The target is cyclic pyranopterin monophosphate synthase from Parvibaculum lavamentivorans, an enzyme of molybdenum cofactor biosynthesis. The site is a mostly helical surface and an adjoining loop, and the binder is an 84-residue minibinder.

Target sequence: MAAKKLTHLDEKGAARMVDVSSKPVTSRSATAKGRVTMQPATLKLIAEDGLKKGNALEVARLAGIMAAKRTADLIPLCHPLAITKVEVDLKMDKKAGTVEVEATVKVAGQTGVEMEALTAVSVTCLTLYDMAKAVDRGMTIGDIRLTRKTGGKSGDYKAK

Starting binder sequence: GKKKNFTPEEAKELLKKHPELKAEAKDIEKEFDDPKMKELVDLLFAKMYAFQGPKAVAKYAAMKGESPQARLEFLGKLASAPPQ

Folding the sequences together gives this model.
């Protein structure tokens, strides 16, 4: 059994923000991935500019970028960060019936941006779902995970 | 037929001709630092005008006071042709 303690709890188990005031300001990045799975007909409508309702991929991308910057408003114990870069990429995989989402977030700061990257992916997926749900209520959002981080005291991480 | 695809330059020219539409685009663009994302917002507003016509600004104004995310999503819906 690993005896590790959750970082956002005090010794009584109550939630708290992690104190980062003594940590150096360094360059840090995180990348996360996720996907929206849908019927092939739905994917085709998205690809053709359209559900005739809009540029769903581009709106979802913009929404994810906005969400990364607002992560502290959504994830209560995350520090507000001065993010220097957010990139969100959406790729349709017609064979798998998916839109694959990847977000990379960079900061010069005292804590990592893993939650910002995960939030960007999550909100991108939710926005795409919301825009296309009238056509395909059966879409699923899944496989949201951190795939890479760089910088900080704990070093780099890369998922397999 | 209605124009569905704009270059960034065409979108900027359309917005220049419609100051109230340009003001709404600038409001959303404040959420982004990357000029390429601001161009994407311009393109979405130009498409909205192309599909909704002269009433585009009034329709979009229904979202006044809503979060930037809600306004962006509504913009995307309005930037599409109505169902036939």
């Amino acid at each position: 059994m690993a005896a590790k303690k959750l970082t956002h709890l005090d010794e009584k188990g109550a939630a708290r923000m992690v104190d980062v005031s003594s940590k150096p300001v360094t360059s840090r990045s995180a990348t996360a991935k996720g996907r929206v799975t849908m019927q092939p007909a739905t994917l085709k409508l998205i690809a053709e500019d359209g559900l005739k309702k809009g540029n769903a991929l581009e709106v979802a991308r913009l929404a994810g970028i906005m969400a990364a910057k607002r992560t502290a408003d959504l994830i209560p114990l995350c520090h507000p960060l001065a993010i220097t870069k957010v990139e969100v990429d959406l790729k349709m995989d017609k064979k798998a019936g998916t839109v694959e989402v990847e977000a990379t977030v960079k900061v010069a700061g005292q804590t990592g941006v893993e939650m910002e990257a995960l939030t960007a992916v999550s909100v991108t997926c939710l926005t795409l779902y919301d825009m296309a749900k009238a056509v395909d209520r059966g879409m699923t959002i899944g496989d949201i995970r951190l795939t890479r981080k760089t910088g900080g005291k704990s070093g780099d991480y890369k998922a397999k | 037929g209605k124009k569905k695809n704009f270059t960034p330059e065409e979108a900027k020219e359309l917005l220049k001709k419609h100051p109230e539409l340009k003001a709404e685009a600038k409001d959303i663009e404040k959420e982004f630092d990357d000029p390429k994302m601001k161009e994407l917002v311009d393109l979405l507003f130009a498409k909205m005008y192309a599909f909704q016509g002269p009433k585009a600004v009034a329709k979009y104004a229904a979202m006044k006071g809503e979060s930037p995310q809600a306004r962006l999503e509504f913009l995307g819906k309005l930037a599409s042709a109505p169902p036939q």

The site includes the target's nonpolar L51, V59, L62, A63, I65 and M66, along with its charged D49, R61, K69, R70 and D130. All structures and outcomes here are computed predictions, and real binding may differ. Each mutant is built on the current lead, initially the starting binder, and compared with it.

Q: Do E31->W, K47->H and L72->F confer improved recognition of the target?

A: No, predicted recognition worsens greatly. In the lead, E31 and K47 form salt bridges with target R70 and D49, while L72 rests against target L62 and A63. The mutant cannot be placed reliably, so its contacts cannot show which substitution is responsible.

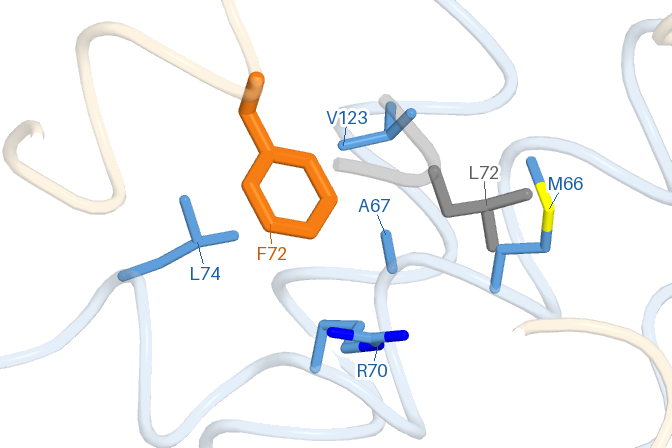
L72->F near target M66, A67 and R70, with the old binder overlaid on the new pose (old side chain gray, new orange, target residues blue). In every panel, a dashed line is a polar contact in that particular model; some don't hold up in repeat predictions, and the text doesn't count them.

Q: Do M37->D, F51->R and Q69->L sacrifice binding strength?

A: No, predicted strength improves, and this becomes the current lead. On helix 3, D37 gives up methionine's contact with target I65 but keeps L62 and forms a salt bridge with R61. On helix 5, L69 reaches target A63 as well as M66. Binder position 51 has no stable contact before or after. Both the charge pairing and the nonpolar packing plausibly help.

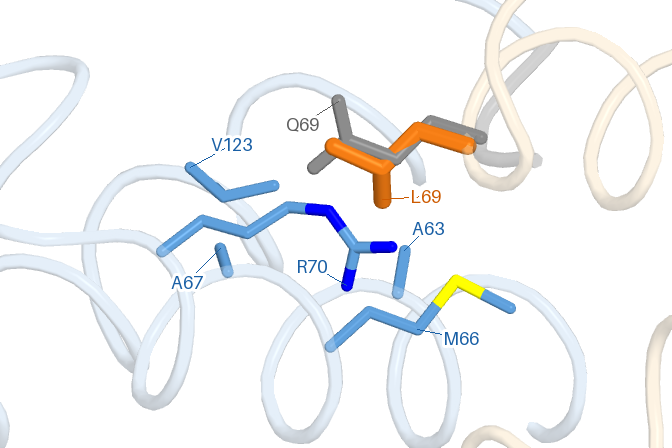
Q69->L beside target A63, M66 and A67.

Q: Does L43->Q compromise binding relative to the current lead?

A: No, it is predicted to match the lead, which keeps L43. On helix 3, glutamine meets target L51 where leucine has no consistent partner, while binder D33 loses its salt bridge with target K69. The changes may offset each other.

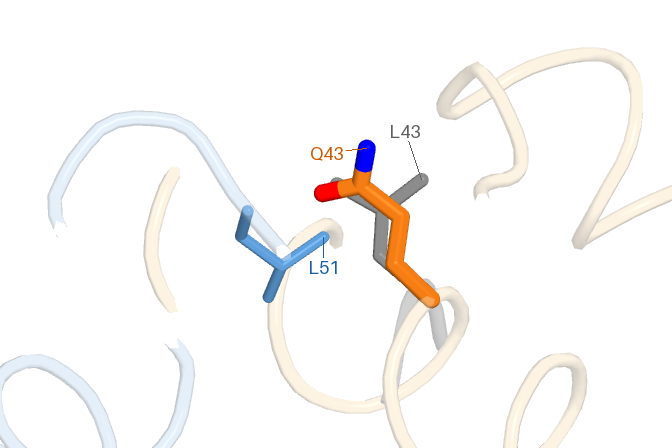
L43->Q beside target L51.

Q: Can you tell me whether D37->W, R51->I and A79->W improve or worsen binding?

A: They worsen predicted binding severely. The lead pairs D37 with target R61 and has a backbone hydrogen bond between A79 and target N55. The mutant has no dependable pose, so lost charge pairing and excess bulk are only possible explanations.

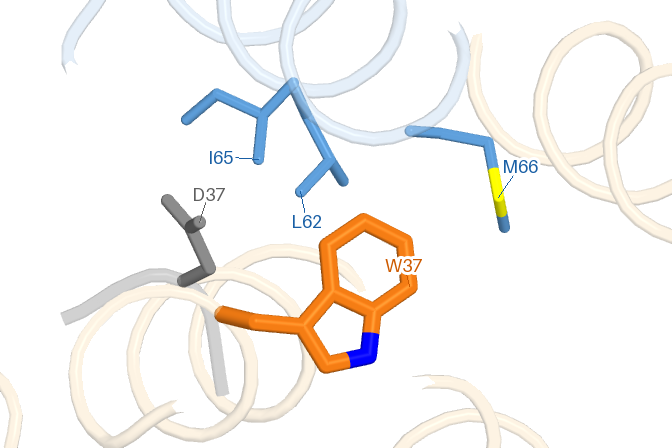
D37->W near target L62, I65 and M66, with the old binder overlaid on the new pose.

Q: Do E31->Q, D37->W and E73->Y confer improved recognition?

A: No, modelled recognition is far worse. Q31 still touches target M66 and K69 but loses the R70 salt bridge. W37 lies against target R61, L62 and I65 without offering a negative charge. Y73 replaces a like-charge approach to target D130 with a hydrogen bond, though binder K77 loses its bridge to that aspartate. The lost charge pairs probably outweigh the new contacts.

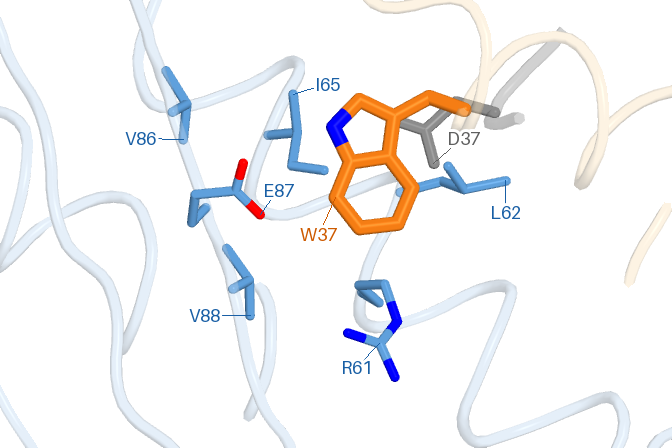
D37->W beside target R61, L62 and I65.

Q: Do I28->L, L40->V and E73->V sacrifice binding strength?

A: No, computed strength improves, and all three carry forward. Binder position 28 still grazes target M66, and V40 keeps leucine's contacts with target E58 and L62. V73 only brushes the target, but it removes a negative charge from beside target D130. Relief of that repulsion is a plausible contributor, although it is not tested alone.

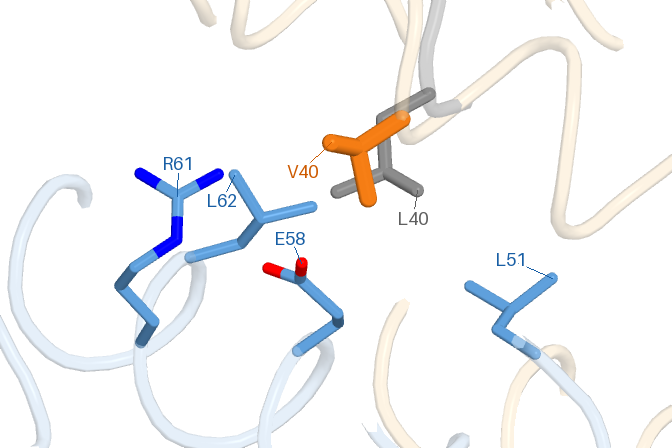
L40->V among target L51, E58, R61 and L62.

Q: Does K77->H compromise binding relative to the current lead?

A: No, predicted binding is about equal, and K77 stays. Histidine on helix 5 keeps the contact with target M131 and loses the salt bridge with D130, suggesting that this bridge is dispensable. A new one between binder K3 and target D49 may compensate.

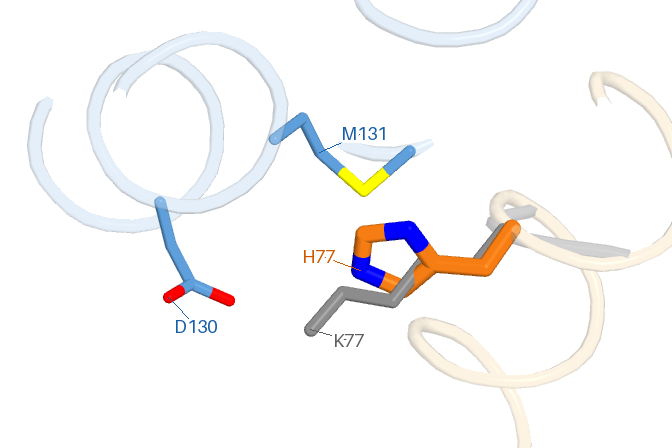
K77->H beside target D130 and M131.

Q: Do N5->E, F32->L and A46->V improve or worsen binding?

A: Neither; the prediction looks neutral, and the lead stands. In a binder loop, L32 covers target L62, I65 and M66 as phenylalanine does, so an aromatic ring seems unnecessary. E5 only skims target K52, which asparagine rests against, and binder position 46 remains without a regular partner.

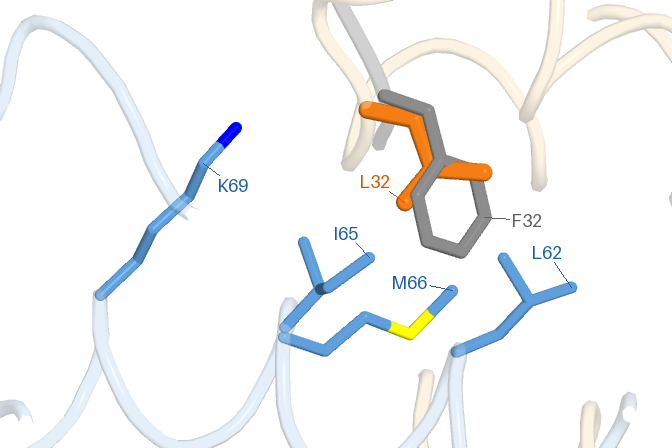
F32->L beside target L62, I65 and M66.

Q: Do E31->D, P68->L and S80->T confer improved recognition?

A: No, recognition is predicted to worsen. D31 retains glutamate's contacts, including the bridge to target R70, and L68 meets target M66 as proline does. T80 touches target N55 without serine's hydrogen bond. Its extra methyl group may fit poorly, but the other substitutions could share the blame.

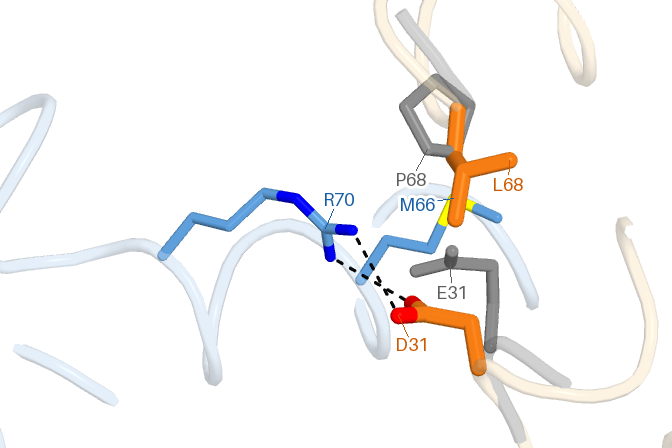
E31->D and P68->L near target M66 and R70.

Q: Does F32->L alone sacrifice binding strength?

A: No, expected strength is preserved, and the lead keeps F32. Leucine loses target I65 here but still covers L62 and M66. A smaller hydrophobic side chain apparently suffices on this patch.

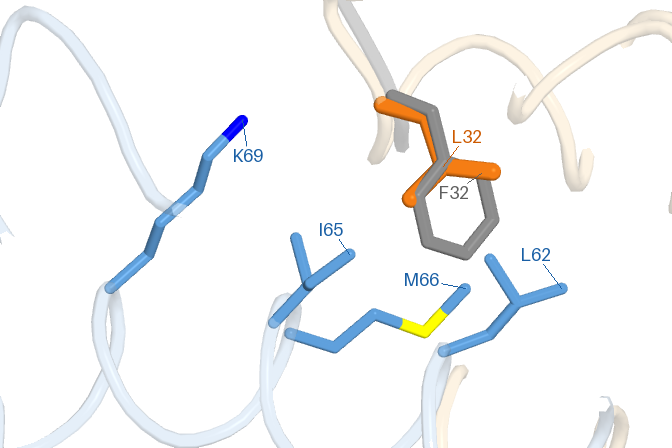
F32->L with target L62, I65, M66 and K69.

Q: Do N5->E, K47->E and K64->S compromise binding relative to the current lead?

A: No, modelled binding matches the lead, which is unchanged. Reversing the charge at binder position 47 trades contact with target G50 for a salt bridge with K52. Binder position 5 shifts from target K52 to K53, and position 64 has no lasting contact either way. Binder L43 and L44 lose target L51, perhaps cancelling any gain.

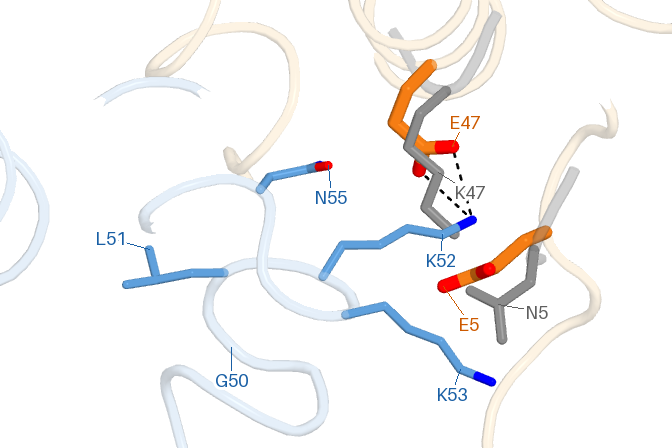
K47->E and N5->E near target G50, L51, K52 and K53.

Q: Can you tell me whether E31->W, F32->L and D37->K improve or worsen binding?

A: They worsen it sharply in the prediction. W31 loses the salt bridge with target R70, and K37 puts a positive charge beside target R61, where aspartate supplies attraction. L32 retains only target M66, and binder V40 loses its packing. Since F32->L alone is neutral, replacing the two acids is the likelier cause.

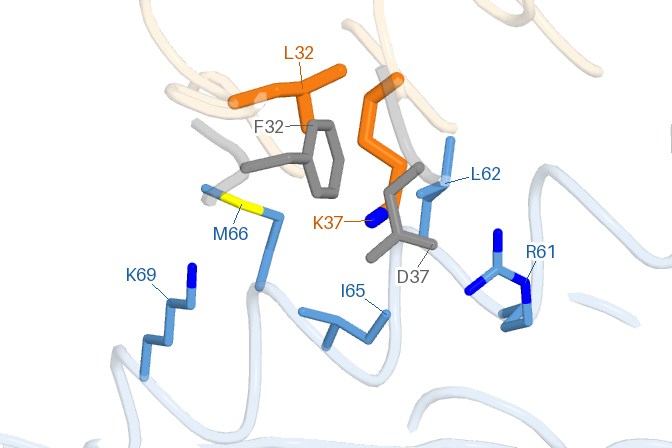
F32->L and D37->K near target R61, L62, I65 and M66.

Q: Does K47->I confer improved recognition?

A: Yes, predicted recognition improves, and this becomes the current lead. Lysine on helix 3 touches target G50, whereas isoleucine also reaches L51. An uncharged residue may suit this nonpolar stretch of loop better than lysine or glutamate does.

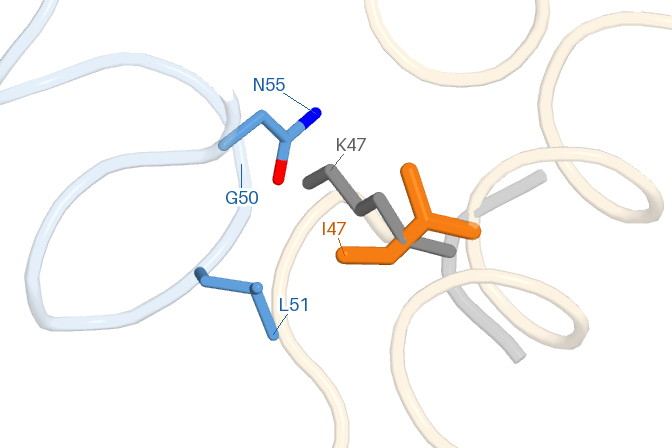
K47->I beside target G50, L51 and N55.

Q: Does S80->L sacrifice binding strength?

A: Yes, predicted strength is sacrificed. Serine on helix 5 forms hydrogen bonds with target D49 and N55. Leucine lies against target D49 and M131, but its side chain cannot make those bonds. Together with the threonine mutant, this suggests a preference for a small polar residue.

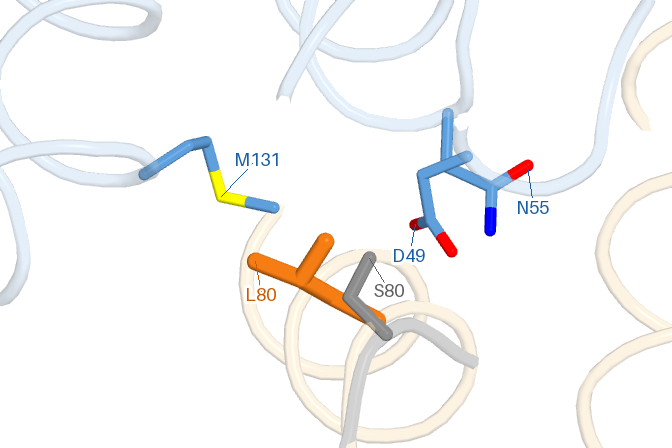
S80->L among target D49, N55 and M131.

Q: Do N5->K, L43->Q and I47->G compromise binding relative to the current lead?

A: No, computed binding is about the same, and the lead stays. Glycine gives up isoleucine's contacts with target G50 and L51, but K5 settles against G50 and Q43 keeps L51. Binder A81 also gains a backbone hydrogen bond to target D49, while S80 loses its bond to target N55. Either the gains compensate, or lacking a charge at binder position 47 matters more than packing.

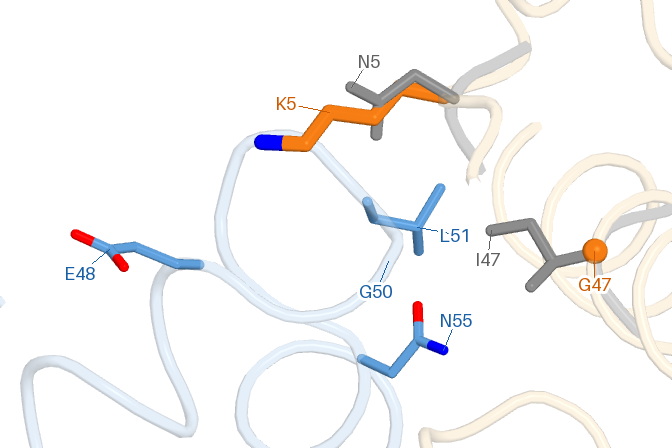
N5->K and I47->G near target E48, G50, L51 and N55.

Q: Do N5->S, L43->Q and L69->I improve or worsen binding?

A: Neither; they look neutral in the prediction and are not kept. S5 turns a glancing contact with target G50 into a hydrogen bond to its backbone, and Q43 still meets target L51. I69 keeps target M66 while exchanging A63 for A67, so either aliphatic side chain seems to serve.

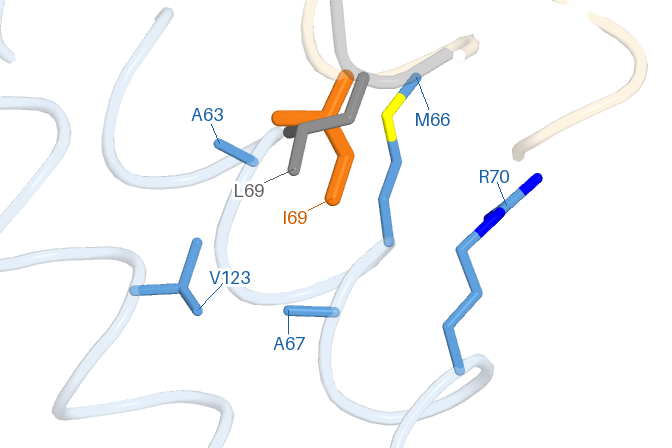
L69->I beside target A63, M66 and A67.

The best design overall carries I28->L, M37->D, L40->V, K47->I, F51->R, Q69->L and E73->V. It is predicted to bind far better than the start, with a confidently modelled interface in which binder R51 also pairs with target D49.

Final binder sequence: GKKKNFTPEEAKELLKKHPELKAEAKDLEKEFDDPKDKEVVDLLFAIMYARQGPKAVAKYAAMKGESPLARLVFLGKLASAPPQ

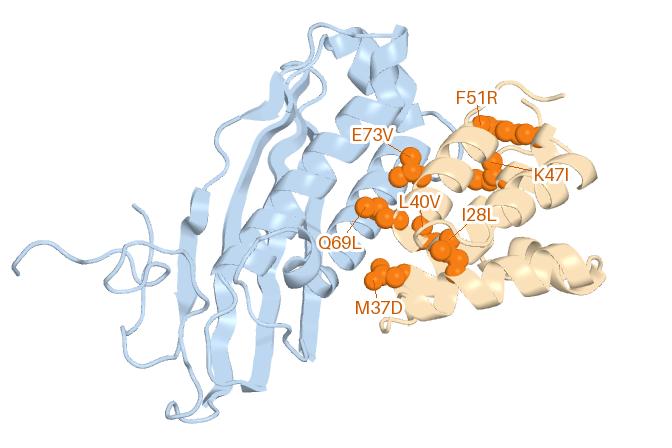
The final complex, with the target pale blue, the binder pale orange and side chains that differ from the start as orange spheres.

The predictions favor a hydrophobic center bordered by matched charges. Binder F32, V40, L44, P68, L69 and L72 cover the target helix around V59, L62, A63, I65 and M66, with leucine tolerated at binder position 32 and isoleucine at 69. Binder E31 and D37 pair with target R70 and R61. Every mutant that removes either negative charge fares far worse, although each carries other substitutions too.

At the edges, the predictions favor serine at binder position 80, an uncharged residue such as isoleucine at 47 and, less certainly, a small nonpolar residue at 73. Binder positions 5, 43 and 77 accept the alternatives tried. The changes to avoid are loss of the acids at 31 and 37, a positive charge facing target R61, and a larger, more hydrophobic side chain in place of binder S80.